Designing a minibinder against a Streptomyces CdiI immunity protein

The target is a CdiI immunity protein domain-containing protein from Streptomyces.

Target sequence: MNSQNAWEWNERFLALSQLLGAYFCQDFPDWYGSWEEAIDDYLGDMDGEEAGRAAEEITQILAIVTSDQELKQATHILGLELLPPRGMTLRRWLEGMRHRISSAM

Starting binder: PPTAAERIIAAADRLKRFIIRLVKWQGRVSLKSIEEFKRNVKEGKGPPEDLAESLARFLIKSTPHTVENIPKGIERFKAKVKQILEEDAQ

The predicted pose of the binder on its target:
Amino acid sequence: MNSQNAWEWNERFLALSQLLGAYFCQDFPDWYGSWEEAIDDYLGDMDGEEAGRAAEEITQILAIVTSDQELKQATHILGLELLPPRGMTLRRWLEGMRHRISSAM
Amino acid sequence: PPTAAERIIAAADRLKRFIIRLVKWQGRVSLKSIEEFKRNVKEGKGPPEDLAESLARFLIKSTPHTVENIPKGIERFKAKVKQILEEDAQ
Repeated sequence: MNSQNAWEWNERFLALSQLLGAYFCQDFPDWYGSWEEAIDDYLGDMDGEEAGRAAEEITQILAIVTSDQELKQATHILGLELLPPRGMTLRRWLEGMRHRISSAM
Repeated sequence: PPTAAERIIAAADRLKRFIIRLVKWQGRVSLKSIEEFKRNVKEGKGPPEDLAESLARFLIKSTPHTVENIPKGIERFKAKVKQILEEDAQ
């Protein structure tokens, strides 16, 4: 990954970091049976401005981080502690999250 | 079918989970960042004053972000209770 401190990534992608780090961390299975449930719970917990900011930040990180390996490292820094669903790349999974958020707005 | 009281209790449990989730996230990201700062200083990975200023900027930005989201969730809880009671009255 680049030489920036992890907290600088969290600062740049603050809304996305809260989504990933609070809803997709290691205790995810205690609360959710699927990533769609976690997104829906997030959408029920947050207002549209916050959710919209997270969706925009997904667009930004996908544009900036073009390598799949670097994307894995970047999202791990942001607190994502789950693997994508079987048969889905991390990039496609993030696009799915963005789509679900945008469609609810 | 759940009673209005049962639905209100469930809404309160949802609010509790939301608050705990955000507080835990803020604690985790703050502590991880402070531990990384300590490592970076020990390993000489930049001028300590610059590292401290950068860490402080993040903590000063992220903490109000978390704090502002909690009242919004509380207002949503209030609205949910009102909705449940209106539906129960019909």

All structures and binding effects described here are computed predictions, and none is an experimental measurement.

1. What happens with glutamine in place of the binder's Arg14? The variant scores far below the template, the best design so far, which at this point is the starting binder. Arg14, on the first helix, forms salt bridges with the target's Asp41 and Asp45, hydrogen-bonds to the Asp41 backbone and rests against Gly44. Glutamine cannot pair charges with this acidic patch, but the variant has no reliable modelled placement, so lost charge cannot be singled out as the cause.

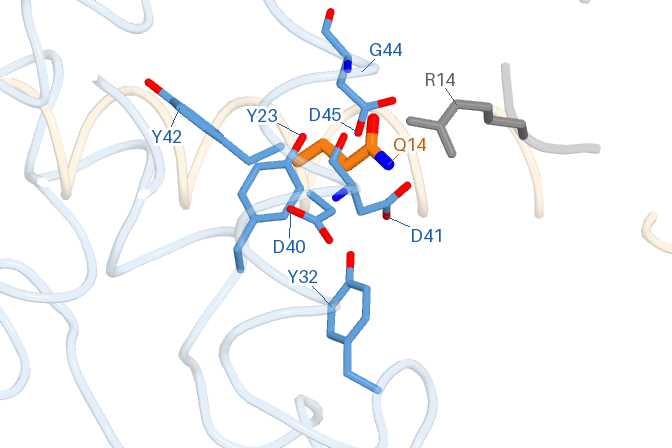
Glutamine in place of Arg14, overlaid on the template's pose near the target's Asp41, Gly44 and Asp45, with the old side chain gray, the new one orange and target residues blue. Only one of the repeated predictions is pictured each time, with dashes for its possible hydrogen bonds; a bond that most other predictions lack is treated as absent in the text.

2. How does alanine in place of the binder's Arg17 fare? It is expected to reduce affinity sharply. Arg17, on the first helix, lies against the target's Trp31, and arginine's long chain and flat, charged tip suit an aromatic ring. Alanine's methyl group probably cannot reach that far, although the new complex is too uncertain to inspect.

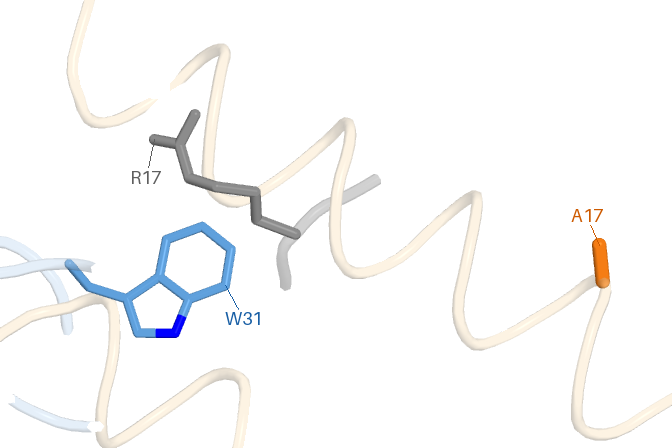
Alanine in place of Arg17, overlaid on the template's pose beside the target's Trp31.

3. What does methionine do in place of the binder's Phe37? The change is predicted to be very harmful. Both side chains touch the target's Trp7 from the first helix, but a flexible methionine may support the indole ring less well than a rigid phenyl ring does. Nearby, the binder's Glu36 loses its packing on target Asn5 and its hydrogen bond to the Ala6 backbone, though a few contacts form elsewhere.

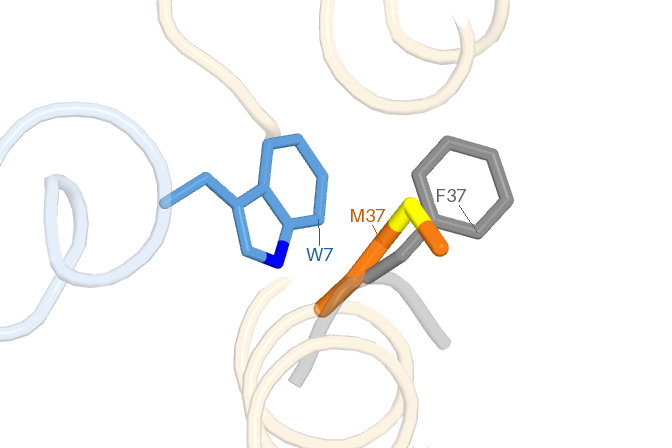
Methionine in place of Phe37, with the target's Trp7.

4. What follows from aspartate in place of the binder's Phe58? This variant scores far below the template. From the second helix, Phe58 covers the target's Trp7, Asn10 and Glu11. No dependable arrangement emerges with aspartate, plausibly because it removes a broad nonpolar surface and brings a negative charge close to Glu11.

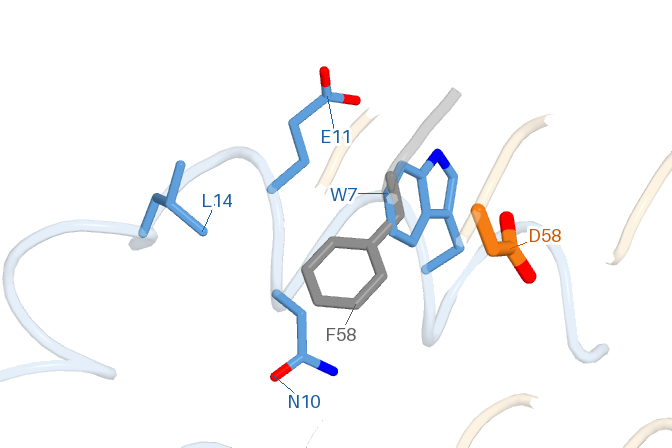
Aspartate in place of Phe58, with the target's Trp7, Asn10, Glu11 and Leu14.

5. How does histidine compare in place of the binder's Phe37? A large drop in affinity is expected. Histidine still lies against the target's Trp7 and even hydrogen-bonds to it. The binder's Ile34 and Leu51 also come into contact with Trp7, while its Glu36 slips off target Asn5 and Trp7. Taken with the methionine result, this suggests that the site prefers a ring that is both large and nonpolar.

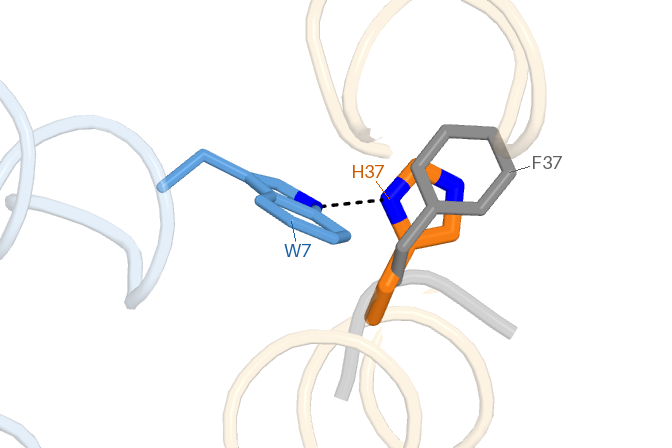
Histidine in place of Phe37 beside the target's Trp7, with the old binder overlaid on the new pose.

6. What is the effect of asparagine in place of the binder's Phe18? It is predicted to be strongly harmful. Phe18, on the first helix, presses against the target's Asp45 and Met46, and methionine is a good partner for an aromatic ring. The smaller, polar asparagine probably leaves that surface poorly covered, and the model cannot place the variant with confidence.

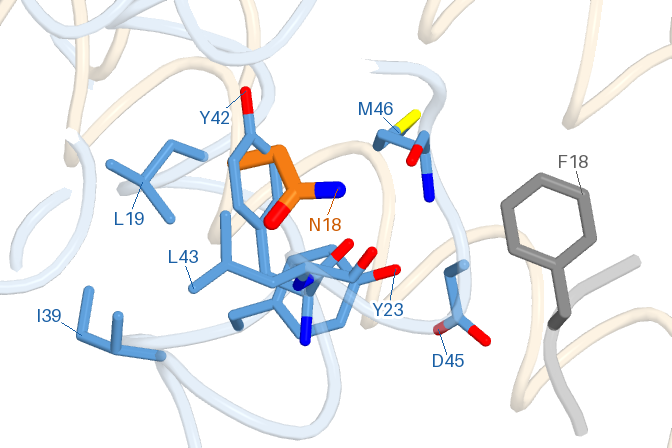
Asparagine in place of Phe18, overlaid on the template's pose near the target's Tyr23, Asp45 and Met46.

7. What comes of proline in place of the binder's Lys24? The design scores far below the template. Lys24 only grazes the target's Asp27, so its contacts explain little, and the variant's position on the target is uncertain. The likelier cause lies in the backbone: proline lacks the amide hydrogen that a helix needs and may distort the first helix right beside the binder's Trp25, which packs on target Ser17, Gln18, Gly21 and Ala22.

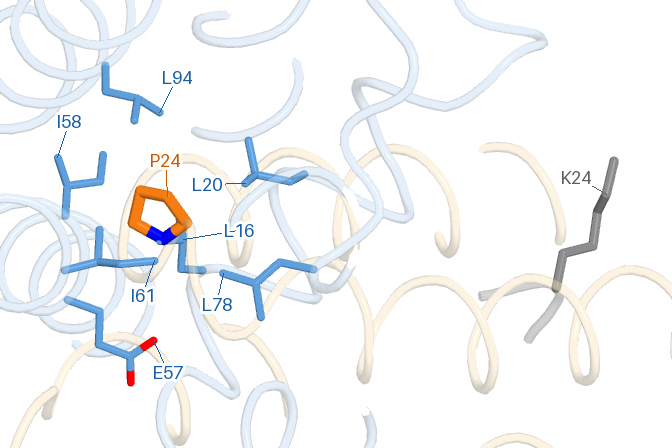
Proline in place of Lys24, overlaid on the template's pose, with target residues including Leu16, Leu20 and Ile58.

8. How does the binder respond to isoleucine in place of its Arg76? The change is expected to reduce affinity greatly. Arg76 extends from the second helix to the target's loop residues Met46 and Asp47. Isoleucine is short, branched and uncharged, and so seems ill suited to this acidic loop, though no trustworthy complex is available to confirm that.

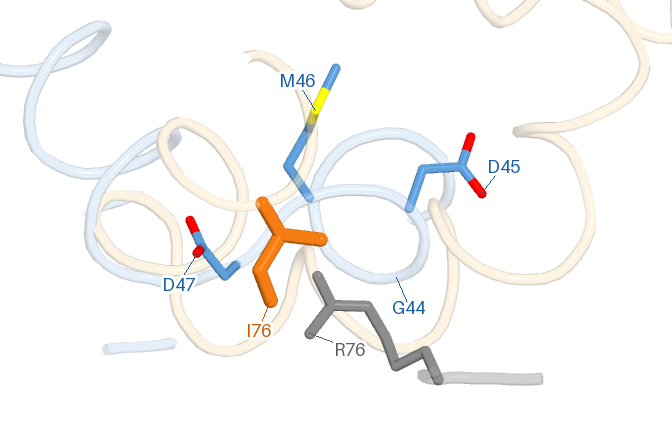
Isoleucine in place of Arg76, overlaid on the template's pose near the target's Met46 and Asp47.

9. What does tyrosine bring in place of the binder's Arg21? It is predicted to be harmless, with no clear gain, and the template keeps arginine. Like Arg21, tyrosine reaches from the first helix to pack on the target's Ala22 and Tyr23 and hydrogen-bond to Tyr32. It gives up the salt bridges to Asp41 and Asp45 but adds contact with Trp31. Extra aromatic packing may offset the lost charge pairing.

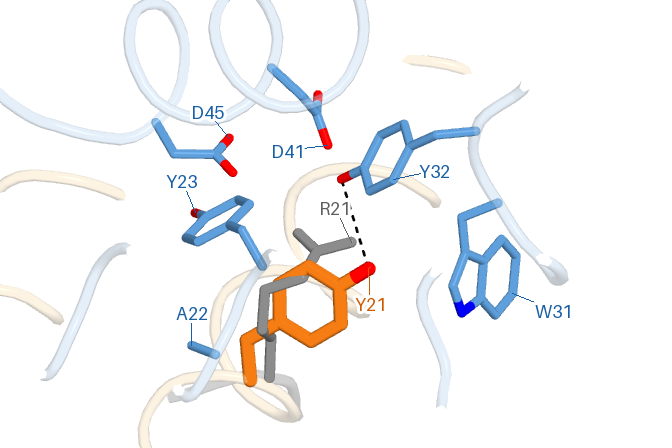
Tyrosine in place of Arg21, with the target's Ala22, Tyr23, Trp31, Tyr32, Asp41 and Asp45.

10. Where does valine in place of the binder's Ser33 leave the design? It scores below the template, by a clear but more moderate margin. Either residue contacts the target's Trp7 from the first helix. With valine, the binder's Ser54 loses its hydrogen bond to target Glu8, and more distant contacts with Gly44 and Asp47 also lapse. The branched side chain may crowd this spot and shift the binder a little.

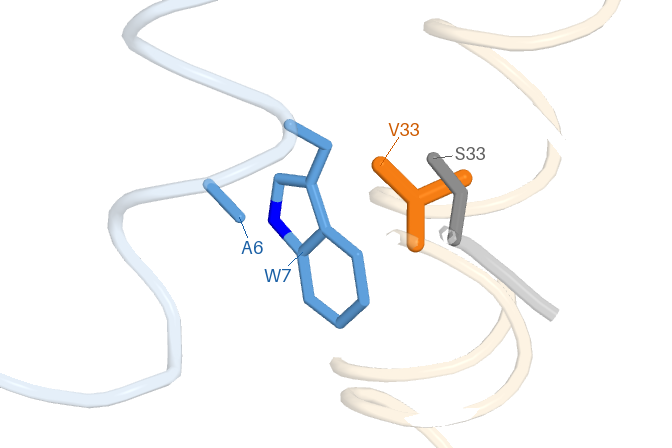
Valine in place of Ser33, with the target's Ala6 and Trp7.

11. What results from phenylalanine in place of the binder's Leu22? The change is predicted to be very harmful. Leu22, on the first helix, fits against the target's Gln18 and Met46. Phenylalanine is also hydrophobic but is bulkier and more rigid, so it may not fit the same space. That remains an inference, since the variant settles into no convincing pose.

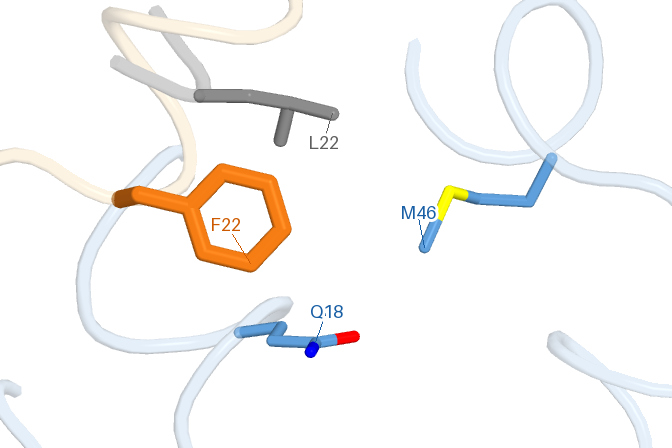
Phenylalanine in place of Leu22, with the target's Gln18 and Met46.

12. How does the design do with alanine in place of the binder's Phe18? It scores far below the template. The ring that covers the target's Asp45 and Met46 is gone, and the modelled complex again becomes unreliable. Because both polar asparagine and nonpolar alanine do badly here, the loss of the large ring is a better explanation than polarity alone.

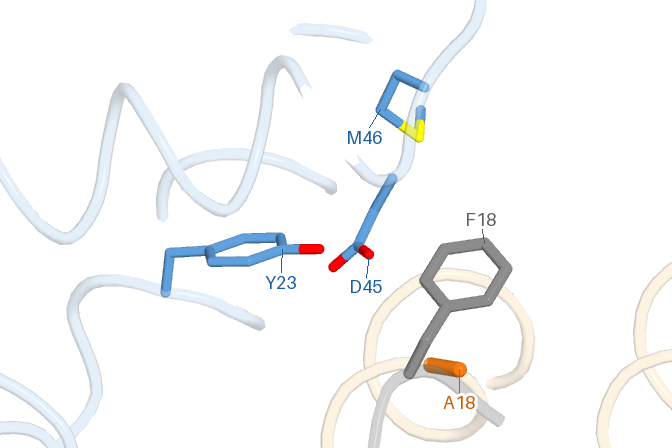
Alanine in place of Phe18, with the target's Tyr23, Asp45 and Met46.

13. What about alanine in place of the binder's Arg14? It scores about level with the template and is not carried forward. Alanine makes no lasting contact with the target, so arginine's links to Asp41, Gly44 and Asp45 all disappear at little predicted cost. Lost salt bridges therefore cannot by themselves explain the glutamine result, and the contacts do not show why the two replacements differ.

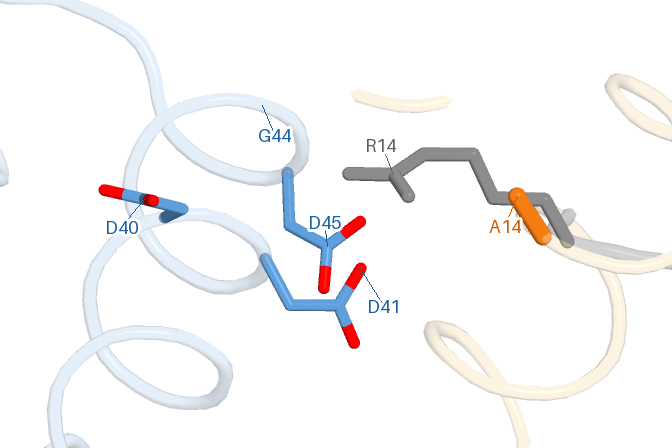
Alanine in place of Arg14, with the target's Asp40, Asp41, Gly44 and Asp45.

14. What happens when lysine stands in place of the binder's Leu55? This is expected to reduce affinity substantially. Lysine still touches the target's Trp7 from the second helix, as leucine does, but it probably carries a charge into a largely nonpolar cluster. The binder's Lys61 gains a salt bridge to target Glu11, while its Leu22, Val29 and Glu36 lose their packing on target Met46, Asn10 and Asn5, respectively.

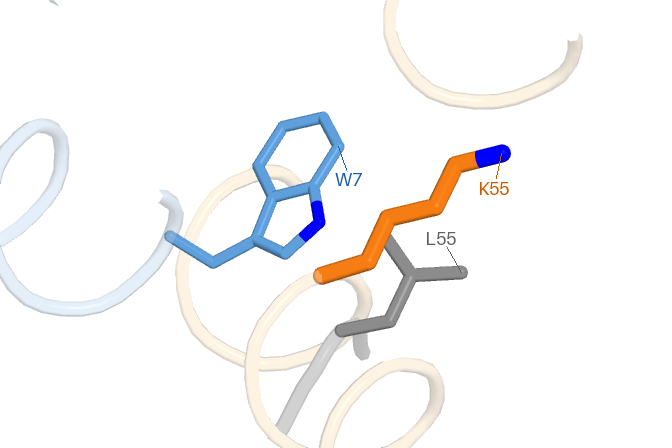
Lysine in place of Leu55, with the target's Trp7.

15. How does lysine perform in place of the binder's Arg76? It scores above the template, and this variant becomes the new template. Where arginine lies against the target's Met46 and Asp47, lysine keeps the Met46 contact and hydrogen-bonds to the backbone of Leu43, Gly44 and Met46. A target helix ends here, and its exposed carbonyl oxygens are likely good partners for lysine's compact positive tip, something isoleucine cannot offer. The binder's Asn69 also gains contact with target Glu50.

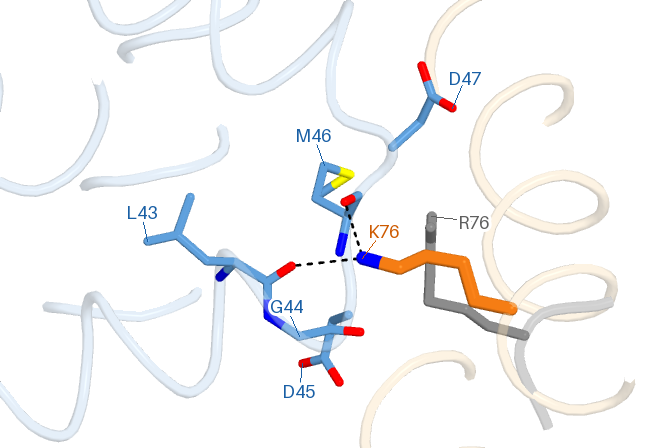
Lysine in place of Arg76, with the target's Leu43, Gly44, Asp45, Met46 and Asp47.

16. What is the outcome with tyrosine in place of the binder's Arg17? The change is predicted to be highly harmful. Although tyrosine could in principle take over arginine's packing on the target's Trp31, the variant cannot be positioned reliably. With alanine also doing poorly, the site seems to favor arginine's combination of reach, flexibility and positive charge over bulk alone.

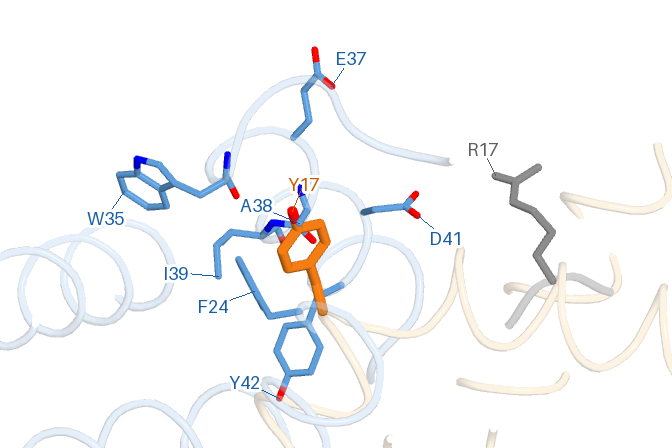
Tyrosine in place of Arg17, overlaid on the template's pose, with target residues including Trp35, Ala38 and Asp41.

17. What does arginine do in place of the binder's Pro64? It is expected to enhance affinity, and it joins Lys76 in the template. Neither residue at this second-helix position holds a steady contact with the target, so the effect appears indirect. Removing proline may make the helix more regular, and added positive charge may suit the acidic target. The binder's Arg17 gains a salt bridge to target Asp41, but the contacts do not reveal how that comes about.

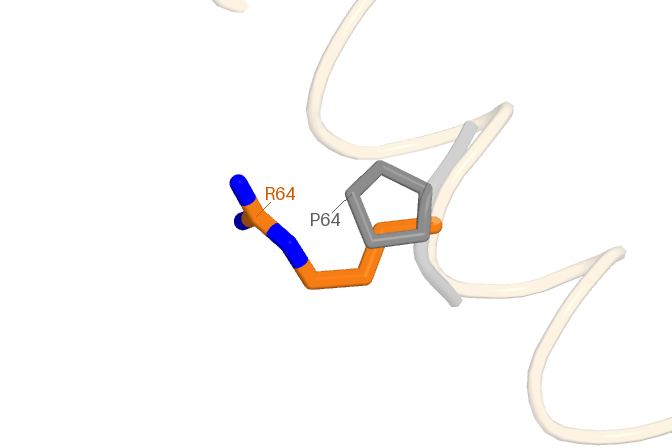
Arginine in place of Pro64, with no target residue close enough to be drawn.

18. With Arg64 present, what is the effect of arginine in place of the binder's Lys76? It is predicted to be harmless, and lysine stays. Arginine trades lysine's hydrogen bonds to the backbone of the target's Leu43, Gly44 and Met46 for a bond to the Asp45 backbone and packing on Asp45 and Met46. Either long, positive side chain can evidently engage this stretch, so lysine's earlier advantage may depend on the rest of the binder.

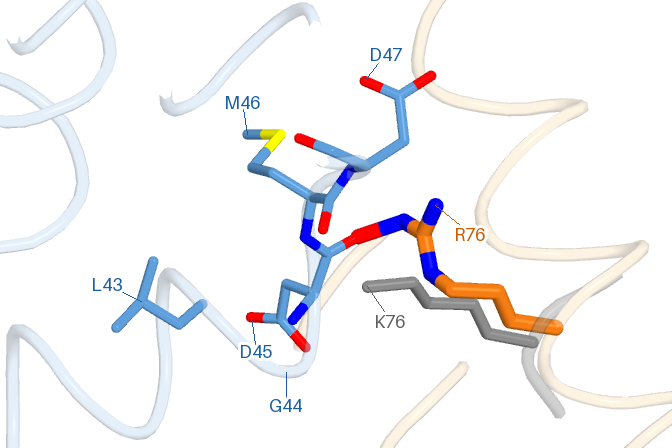
Arginine in place of Lys76, with the target's Leu43, Gly44, Asp45, Met46 and Asp47.

19. How does threonine fare in place of the binder's Asn40? It scores much the same as the template, which keeps asparagine. Asn40, on the first helix, hydrogen-bonds to the target's Asn5, whereas threonine only brushes that residue. The bond probably contributes little, as is common at the edge of an interface, where water can substitute.

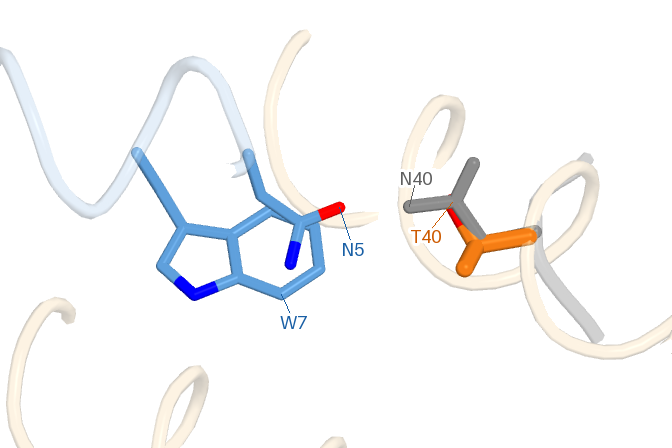
Threonine in place of Asn40, with the target's Asn5 and Trp7.

The best design overall has arginine in place of Pro64 and lysine in place of Arg76. It scores far above the starting binder, and its interface is predicted with confidence.

Final binder: PPTAAERIIAAADRLKRFIIRLVKWQGRVSLKSIEEFKRNVKEGKGPPEDLAESLARFLIKSTRHTVENIPKGIEKFKAKVKQILEEDAQ

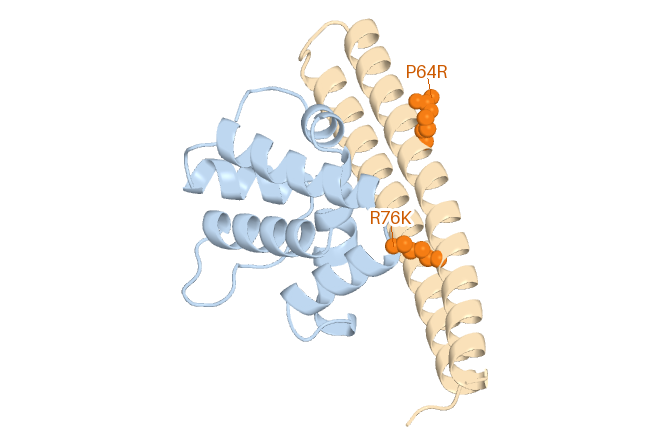
The whole final complex, with the target pale blue, the binder pale orange and the side chains that differ from the start shown as orange spheres.

What does this target want from a binder? The predictions favor close nonpolar packing in two areas. Around the target's Trp7, they favor phenylalanine at binder positions 37 and 58, leucine at 55 and a small serine at 33. Against the target's Met46, they favor the large ring of binder Phe18 and the more modest bulk of Leu22.

They also favor long, positive side chains at particular sites: arginine at binder position 17, beside target Trp31 and Asp41, and lysine or arginine at 76, against the target backbone from Leu43 to Met46. Arginine is preferred to proline at binder position 64, even without direct contact. Other polar contacts look more negotiable, since the binder tolerates tyrosine at 21, threonine at 40 and alanine at 14, though not glutamine there.

The changes the predictions advise against are replacing the binder's interface phenylalanines with smaller or more polar residues, putting charge into the cluster around target Trp7, adding bulk at binder positions 22 or 33, giving up the long positive side chains at 17 or 76, and introducing proline into the first helix.